The target is a bacterial acyltransferase.

Target sequence: MVLGDNFAVHTSIKIICFNNIIFGKNVLIGWEVFIMDTAFHSIVDKKTGEDVGEVSAPIIIGDNCWIGSKVDILKGARLPNNCIVGFGSLLTKDYGFPEYCVVAGNPPKVIKMGVYRDPER

Starting minibinder sequence: MNNDYPLKITPPKPGEPTLKIEFGGKSVTLKSSSKKIKSLEVGKIKIEAEYDKELKAFILEIRRVEN

Predicted structure:
């Protein structure tokens, strides 16, 4: 697990790390954020008996991201640089979000484009 | 490839699960066999980590410490 320069949290966050979790520079995180890169157990296809997807996958948070309070970030989630995640959102995978956007919800969606948090403010 | 990411954790595969935490030019390493909590403090950030045998994963708390 790696934290970039100027990492900031409001109070505290909890992390369960099995795979790999990377934070870029100037990441700001609100309160009651939970980050977990593993589901702990396999999901099995009823017809084939085979595992569906990966048990764990890395989480990557880009530079200058702002994670709102009560956000949960699960395995395989990925944020590019300069993203804002709205309060109470649930990220469960790489959604391919563009830079300079606000995403929110469950499932999360882009709700605004062409915006960012200025890390110098 | 660029180096926009200031760095990372990579668990060793194969071998004993190992967590390396890197922040502010400091690092700590914790193995799954360790019975101890490891901590890293840089500026106003304190990171504490331990291995949970039931979850088979590392549990961390990252908190702001007051002066």

All structures and effects on binding described here were predicted by a model, and none is an experimental result.

## Variant 1

The binder received tyrosine in place of Lys8 and isoleucine in place of Val28, two strand residues with no lasting target contact. The variant ranked lower in the prediction than the starting design, which remained the running best. Tyr8 reached target Ile22 and Ile28 made no contact, while binder Tyr5 lost target Ile22 and binder Leu7 lost target Val2. In this pose, the new contact may not have made up for the losses.

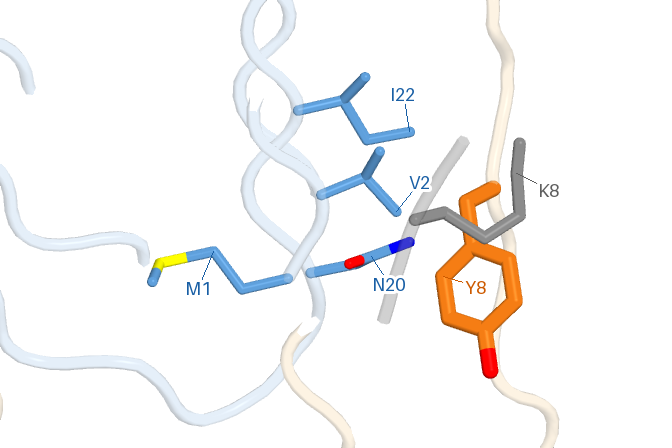
Tyrosine in place of Lys8 near target Met1, Val2, Asn20 and Ile22, with the old side chain gray, the new one orange and target residues blue. Only one of the repeated predictions is pictured each time, with dashes for its possible hydrogen bonds; only those that persist from model to model count as bonds in the text.

## Variant 2

This variant carried leucine in place of Phe23, glutamine in place of both Phe58 and Ile62, and phenylalanine in place of Arg63. Binder Phe23 had touched target Leu3 and Phe7, and Arg63 target Ser12. Phe58 and Ile62 had made backbone hydrogen bonds to target Cys17 and Ile13, respectively, with Ile62 also covering target Phe7, Ile13 and Ile15. It was expected to be a much weaker binder, and no reliable pose emerged. Polar glutamine probably suited that hydrophobic patch poorly, though no replacement was isolated.

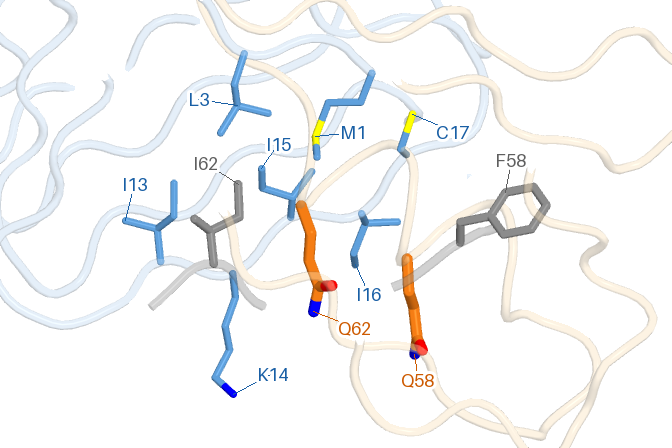
Glutamine in place of Ile62 and Phe58, overlaid on the earlier pose beside target Met1, Leu3 and Ile13 through Cys17.

## Variant 3

Threonine went in place of Leu7, which had touched target Val2, and arginine in place of Leu60, which had rested against target Met1 and Ile15 and bonded to the latter's backbone. The pair was computed to be strongly unfavorable. The binder could not be placed with certainty, plausibly because polar and charged groups now faced a nonpolar surface.

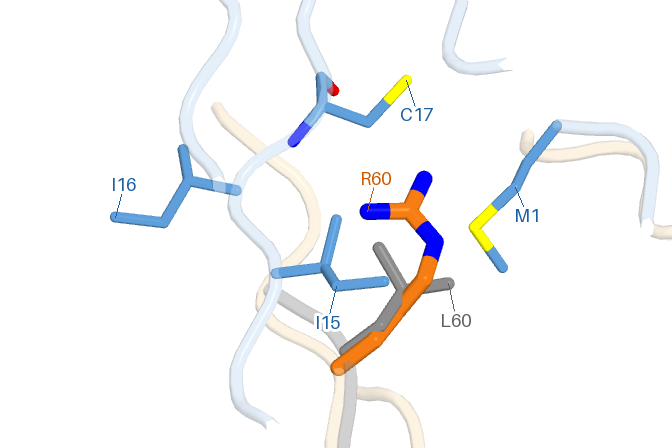
Arginine in place of Leu60, with target Met1, Ile15, Ile16 and Cys17.

## Variant 4

The replacements were serine in place of Asn2, valine in place of Lys8, and lysine in place of both Thr29 and Glu41. None of these binder positions had engaged the target. The variant came out behind in the prediction. The new residues made no contacts either, and binder Tyr5 lost target Ile22, suggesting an indirect effect.

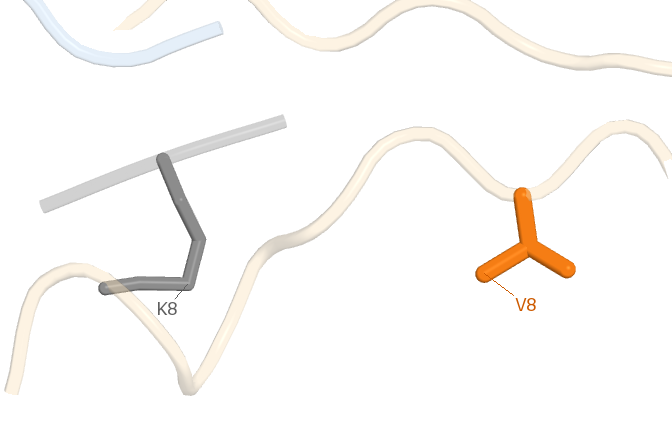
Valine in place of Lys8, with no target residue near enough to draw.

## Variant 5

Arginine in place of Lys8 came with alanine in place of Ser32, a loop residue that likewise had no persistent target contact. Expected affinity was essentially unchanged, and the starting design stayed the running best. Neither new residue engaged the target. Binder Leu7 lost target Val2, so that contact was apparently dispensable.

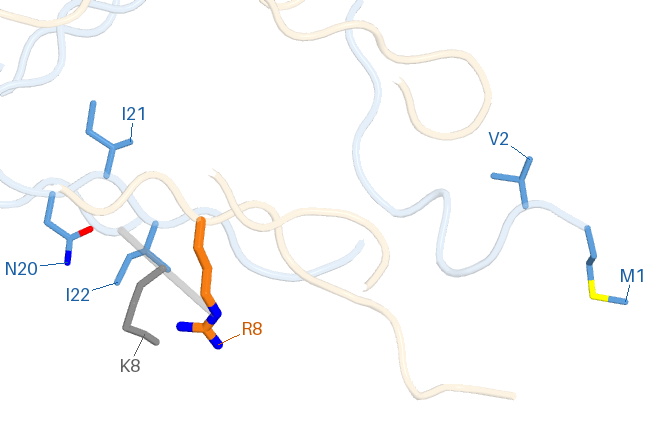
Arginine in place of Lys8, with target Met1, Val2, Asn20, Ile21 and Ile22.

## Variant 6

The binder took asparagine in place of Pro11, a loop residue without a regular target partner, and tyrosine in place of Phe58, whose backbone had bonded to target Cys17. The variant was expected to be a stronger binder and became the running best, with both replacements carried forward.

In a shifted pose, Asn11 lay against target Phe18 and Asn19 and hydrogen-bonded to both backbones, while Tyr58 only grazed target Ile15 through Cys17. Binder Leu7 gained target Phe7 and Phe23, including a backbone bond to the latter, although some earlier contacts disappeared, among them binder Lys20's bond to target Met1. Unlike proline, asparagine can donate hydrogen bonds from both backbone and side chain, which may have anchored the loop, but its effect was not separated from that of Tyr58.

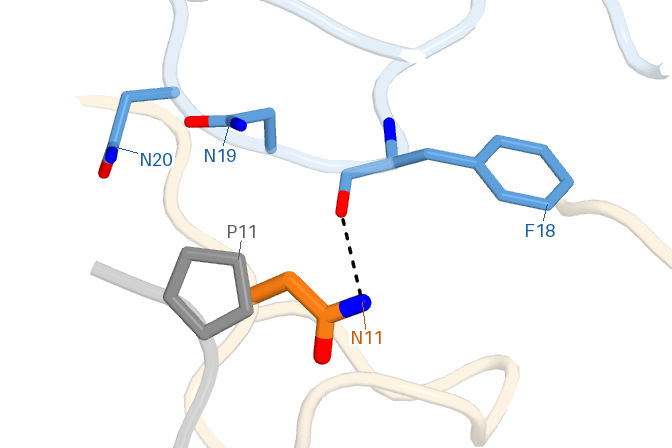
Asparagine in place of Pro11, with target Phe18, Asn19 and Asn20.

## Variant 7

Proline returned in place of Asn11, which had bonded to target Phe18 and Asn19, alongside phenylalanine in place of Leu55, which had touched target Phe40. This ranked far lower in the prediction than the running best. The binder moved and Pro11 made no contact, whereas Phe55 kept target Phe40 and Tyr58 bonded to target Cys17. Losing the loop's hydrogen bonds was the likelier cause, though the bulkier Phe55 may have contributed.

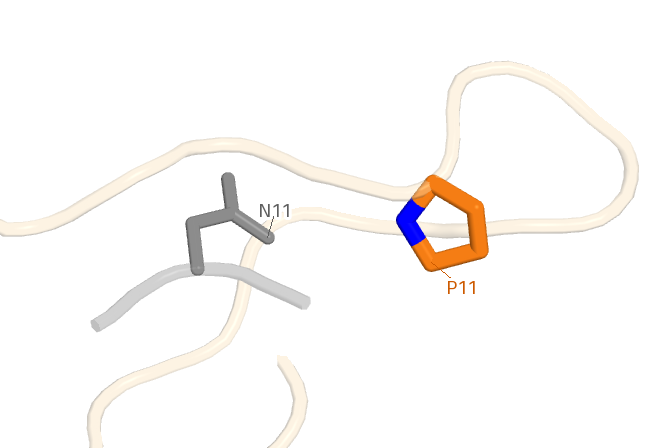
Proline in place of Asn11, with no target residue within drawing range.

## Variant 8

Tyrosine in place of Lys8 and isoleucine in place of Val28 were now combined with histidine in place of Met1 and aspartate in place of Glu66. Of these binder residues, only Lys8 had met the target, brushing its Ile21 and Ile22. The set was computed to be favorable, and all four replacements entered the new running best.

Tyr8 settled against target Ile22, while the other three made no contact. As the pose adjusted, binder Asp4 and Tyr5 gained backbone bonds to target Asn26 and Met1, respectively, and binder Pro6 reached target Lys25. A few contacts were lost, including that of Asn11 with target Phe18. Tyr8 and Ile28 had fared differently in variant 1, so their value may have depended on the pose established in variant 6, or on the accompanying terminal replacements.

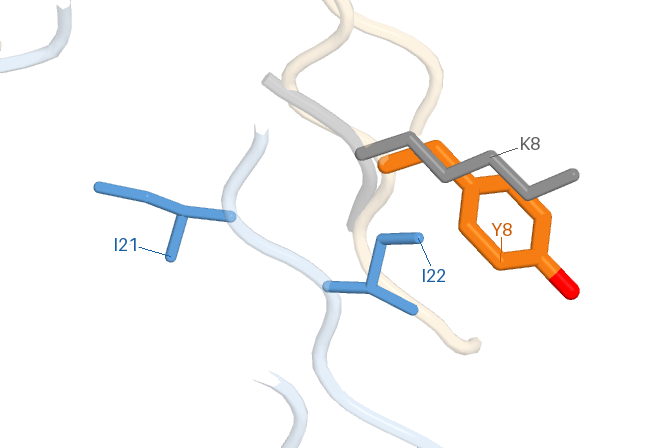
Tyrosine in place of Lys8, with target Ile21 and Ile22.

## Variant 9

Histidine was introduced in place of Leu7, which had contacted target Met1 and Phe23 and bonded to the latter's backbone. Aspartate went in place of Glu61, which had skimmed target Ser12 and Ile13. Together they were expected to reduce affinity. Asp61 remained marginal, but His7 lost contact and the binder shifted, breaking the backbone bonds of its Asp4 and Tyr5. Leucine's nonpolar side chain probably helped hold this N-terminal stretch down.

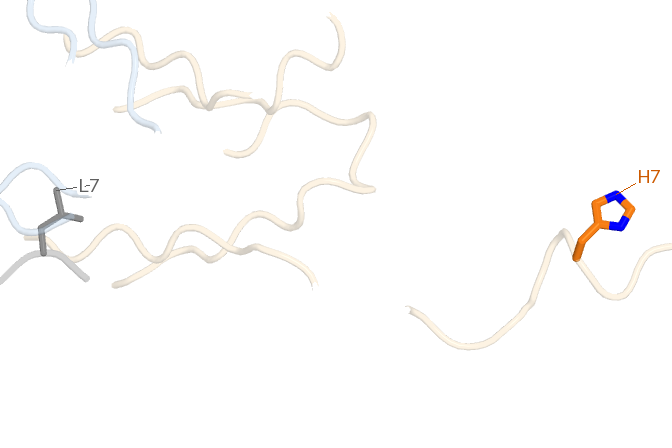
Histidine in place of Leu7, with no target residue close enough to show.

## Variant 10

The binder's last strand received glutamine in place of Leu60, lysine in place of both Glu61 and Arg64, and asparagine in place of Arg63. Leu60 had held target Ile15, Glu61 had been peripheral, and Arg63 had touched target Ser12. Arg64 had met target Phe7 and bonded to the backbone of target Asp5. The variant fell far behind in the prediction and had no dependable pose. Losing leucine's hydrophobic contact or arginine's reach could each have contributed.

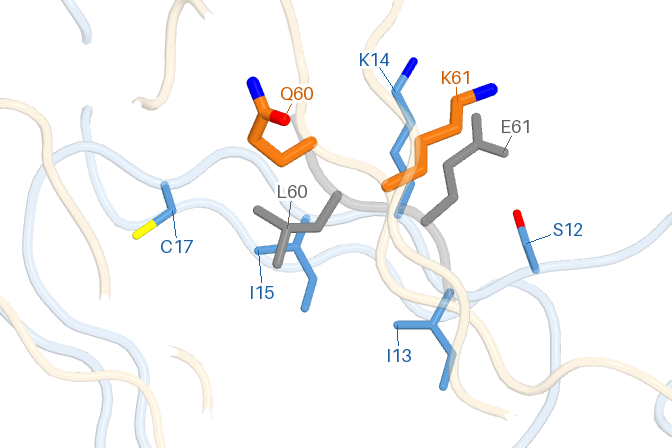
Glutamine in place of Leu60 and lysine in place of Glu61, overlaid on the earlier pose beside target Ser12 through Ile15 and Cys17.

## Variant 11

This variant had threonine in place of Pro6, valine in place of Ile9, asparagine in place of Pro14 and isoleucine in place of the peripheral Glu61. Pro6 had touched target Gly24 and Lys25, and Pro14 target Phe18 and Asn19. Ile9 had contacted target Ile15, Cys17 and Ile21, with a backbone bond to the last. A large loss of affinity was expected.

Val9 bonded to target Asn19 instead, beside target Cys17 and Phe18, and Thr6 slid toward target Asn20 through Ile22. Asn14 made no contact, while Ile61 reached target Lys14. The first strand appeared to have slipped out of register, perhaps through the shorter valine or the loss of two rigid prolines.

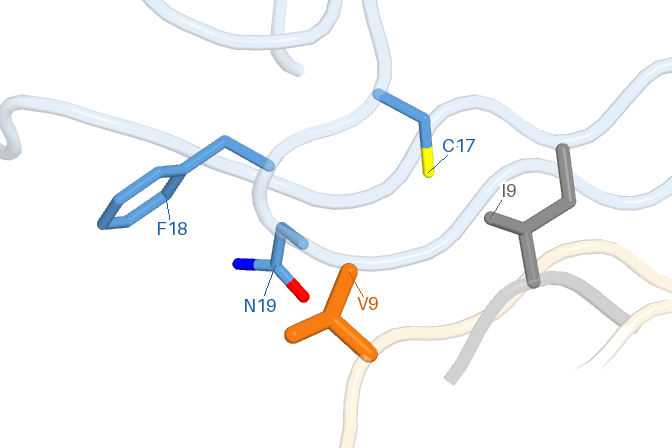
Valine in place of Ile9, with target Cys17, Phe18 and Asn19.

## Variant 12

Proline in place of Leu7 and serine in place of Pro14 accompanied arginine in place of Phe23 and glutamine in place of Arg63. Leu7 had held target Met1 and Phe23, and Pro14 target Phe18 and Asn19. The binder's own Phe23 had touched target Met1, and Arg63 target Ser12. The combination was computed to be highly unfavorable. In the altered pose, Pro7 and Ser14 were disengaged, Arg23 met target Leu3 and Gly4, and Gln63 kept target Ser12. Proline lacks a backbone NH and probably disrupted strand pairing at position 7.

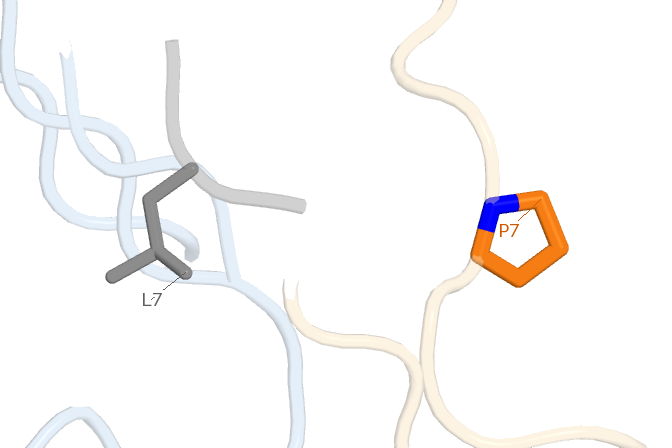
Proline in place of Leu7, with no target residue near enough to appear.

## Variant 13

Alanine went in place of Asn3, which had lightly touched target Met1 and Val2, and lysine in place of Tyr58, the backbone partner of target Cys17. The predicted ranking was much lower, with no trustworthy pose. The aromatic ring may have supported the strand in a way lysine could not, but the contacts did not establish this.

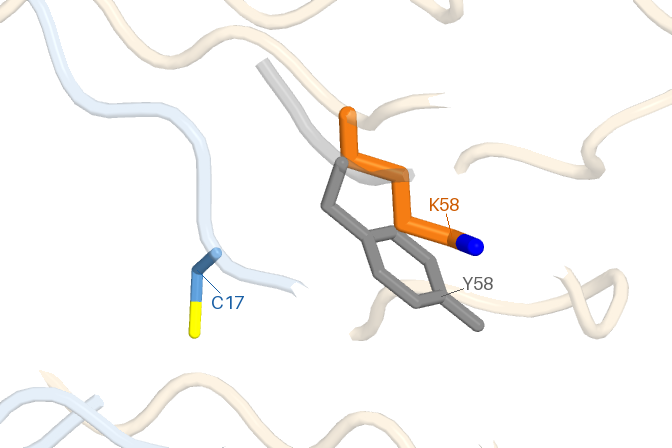
Lysine in place of Tyr58, with target Cys17.

## Variant 14

The binder received aspartate in place of Asn11, which had hydrogen-bonded to target Asn19 and Asn20, and phenylalanine in place of Tyr58, which had bonded to target Cys17. A much weaker binder was expected. Phe58 kept its bond, but Asp11 lost contact and the N-terminal backbone bonds broke as the pose changed. Aspartate retains a backbone NH, so its charge or lack of a side-chain donor may have mattered, as may the missing tyrosine hydroxyl.

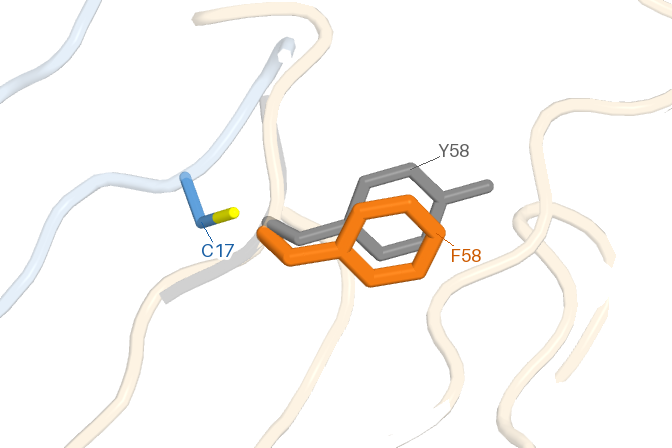
Phenylalanine in place of Tyr58, with target Cys17.

## Variant 15

Leucine in place of Lys56, which had grazed target Phe18, was paired with threonine in place of Leu60, which had held target Ile15. The pair was expected to reduce affinity sharply. Leu56 made no contact. Thr60 kept the backbone bond but exchanged side-chain contact with target Ile15 for target Met1, and the repositioned binder lost its N-terminal bonds. Threonine may have been too short and polar here.

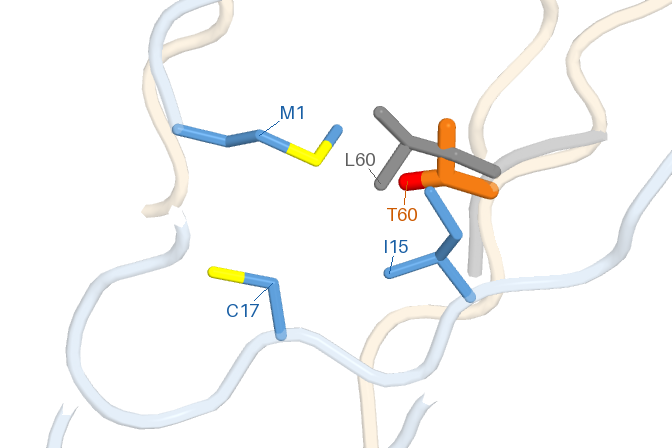
Threonine in place of Leu60, with target Met1, Ile15 and Cys17.

## Variant 16

The replacements were leucine in place of Asn3, tryptophan in place of Leu60, tyrosine in place of Arg63 and histidine in place of Arg64. Asn3 had skimmed target Met1 and Val2, Leu60 had held target Ile15, and the arginines had reached target Ser12, Asp5 and Phe7. The variant came out far behind in the prediction.

Trp60 and Tyr63 preserved their positions' contacts, but His64 had none. Leu3 touched target Phe23 and bonded to the backbones of target Asn26 and Val27, while binder Asp4, Tyr5 and Leu7 lost contacts. The new N-terminal pairing apparently did not offset these losses.

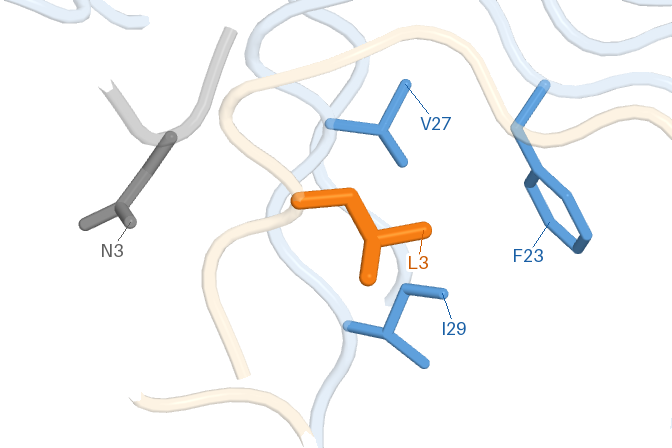
Leucine in place of Asn3, with target Phe23, Val27 and Ile29.

## Variant 17

Tyrosine went in place of Pro14, which had rested on target Phe18 and Asn19, and valine in place of Ile62, which had contacted target Met1, Leu3 and Ile13. These were computed to be markedly unfavorable. Tyr14 found no partner, and Val62 retained only target Ile13, backbone bond included. The binder shifted and its N-terminal bonds were lost. Either a reshaped loop or an underfilled hydrophobic patch could explain the result.

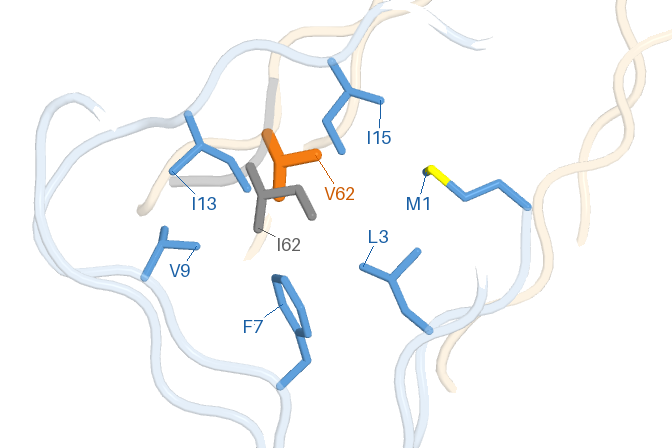
Valine in place of Ile62, with target Met1, Leu3, Phe7, Val9, Ile13 and Ile15.

## Variant 18

Tyrosine in place of Leu7, which had held target Met1 and Phe23, came with methionine in place of Leu60, which had held target Ile15. The variant ranked far lower in the prediction. Met60 kept target Ile15 and added target Met1, but Tyr7 lost contact, as did binder Asp4 and Tyr5 at their backbone partners when the pose moved. Position 7 seemed to need leucine's shape, although methionine could also have encouraged the shift.

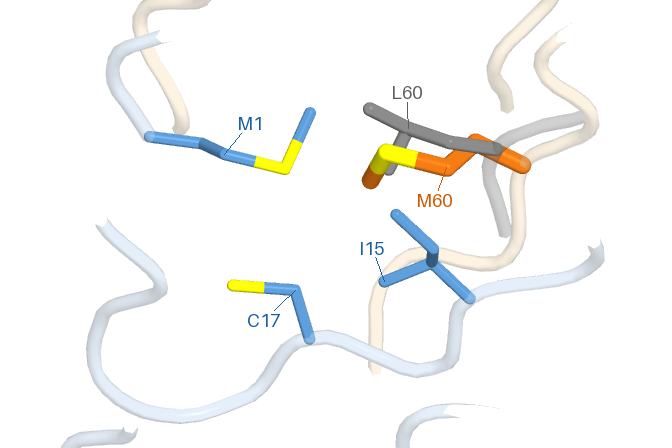
Methionine in place of Leu60, with target Met1, Ile15 and Cys17.

## The overall best and what the predictions favored

Variant 8 was the overall best, with a confidently modelled interface and a predicted ranking far above the start. Its replacements were His1, Tyr8, Asn11, Ile28, Tyr58 and Asp66.

Final sequence: HNNDYPLYITNPKPGEPTLKIEFGGKSITLKSSSKKIKSLEVGKIKIEAEYDKELKAYILEIRRVDN

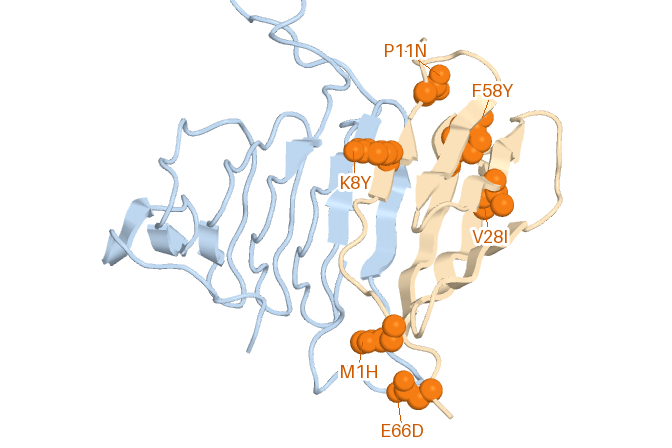
The final complex, with the target pale blue, the binder pale orange and side chains that differ from the start as orange spheres.

The predictions favored two binder strands paired with the target's backbone and backed by aliphatic side chains. On the first, Leu7 and Ile9 bonded to target Phe23 and Ile21, with Tyr8 against target Ile22. On the last, Tyr58, Leu60 and Ile62 bonded to target Cys17, Ile15 and Ile13. Around these, the preferred design had a neutral hydrogen-bonding asparagine at binder position 11, prolines at 6 and 14, and a long arginine at 64 reaching target Asp5.

The predictions argued against polar residues at binder positions 7, 60 and 62, proline at 7 or 11, aspartate at 11 and nonaromatic residues at 58. Even nonpolar alternatives at 9, 60 and 62 appeared only in lower-ranked variants. Because replacements always came in groups, each preference remained an inference. The recurring warning sign was a pose that gave up the backbone bonds from binder Asp4 and Tyr5 to target Asn26 and Met1, even when it gained contacts elsewhere.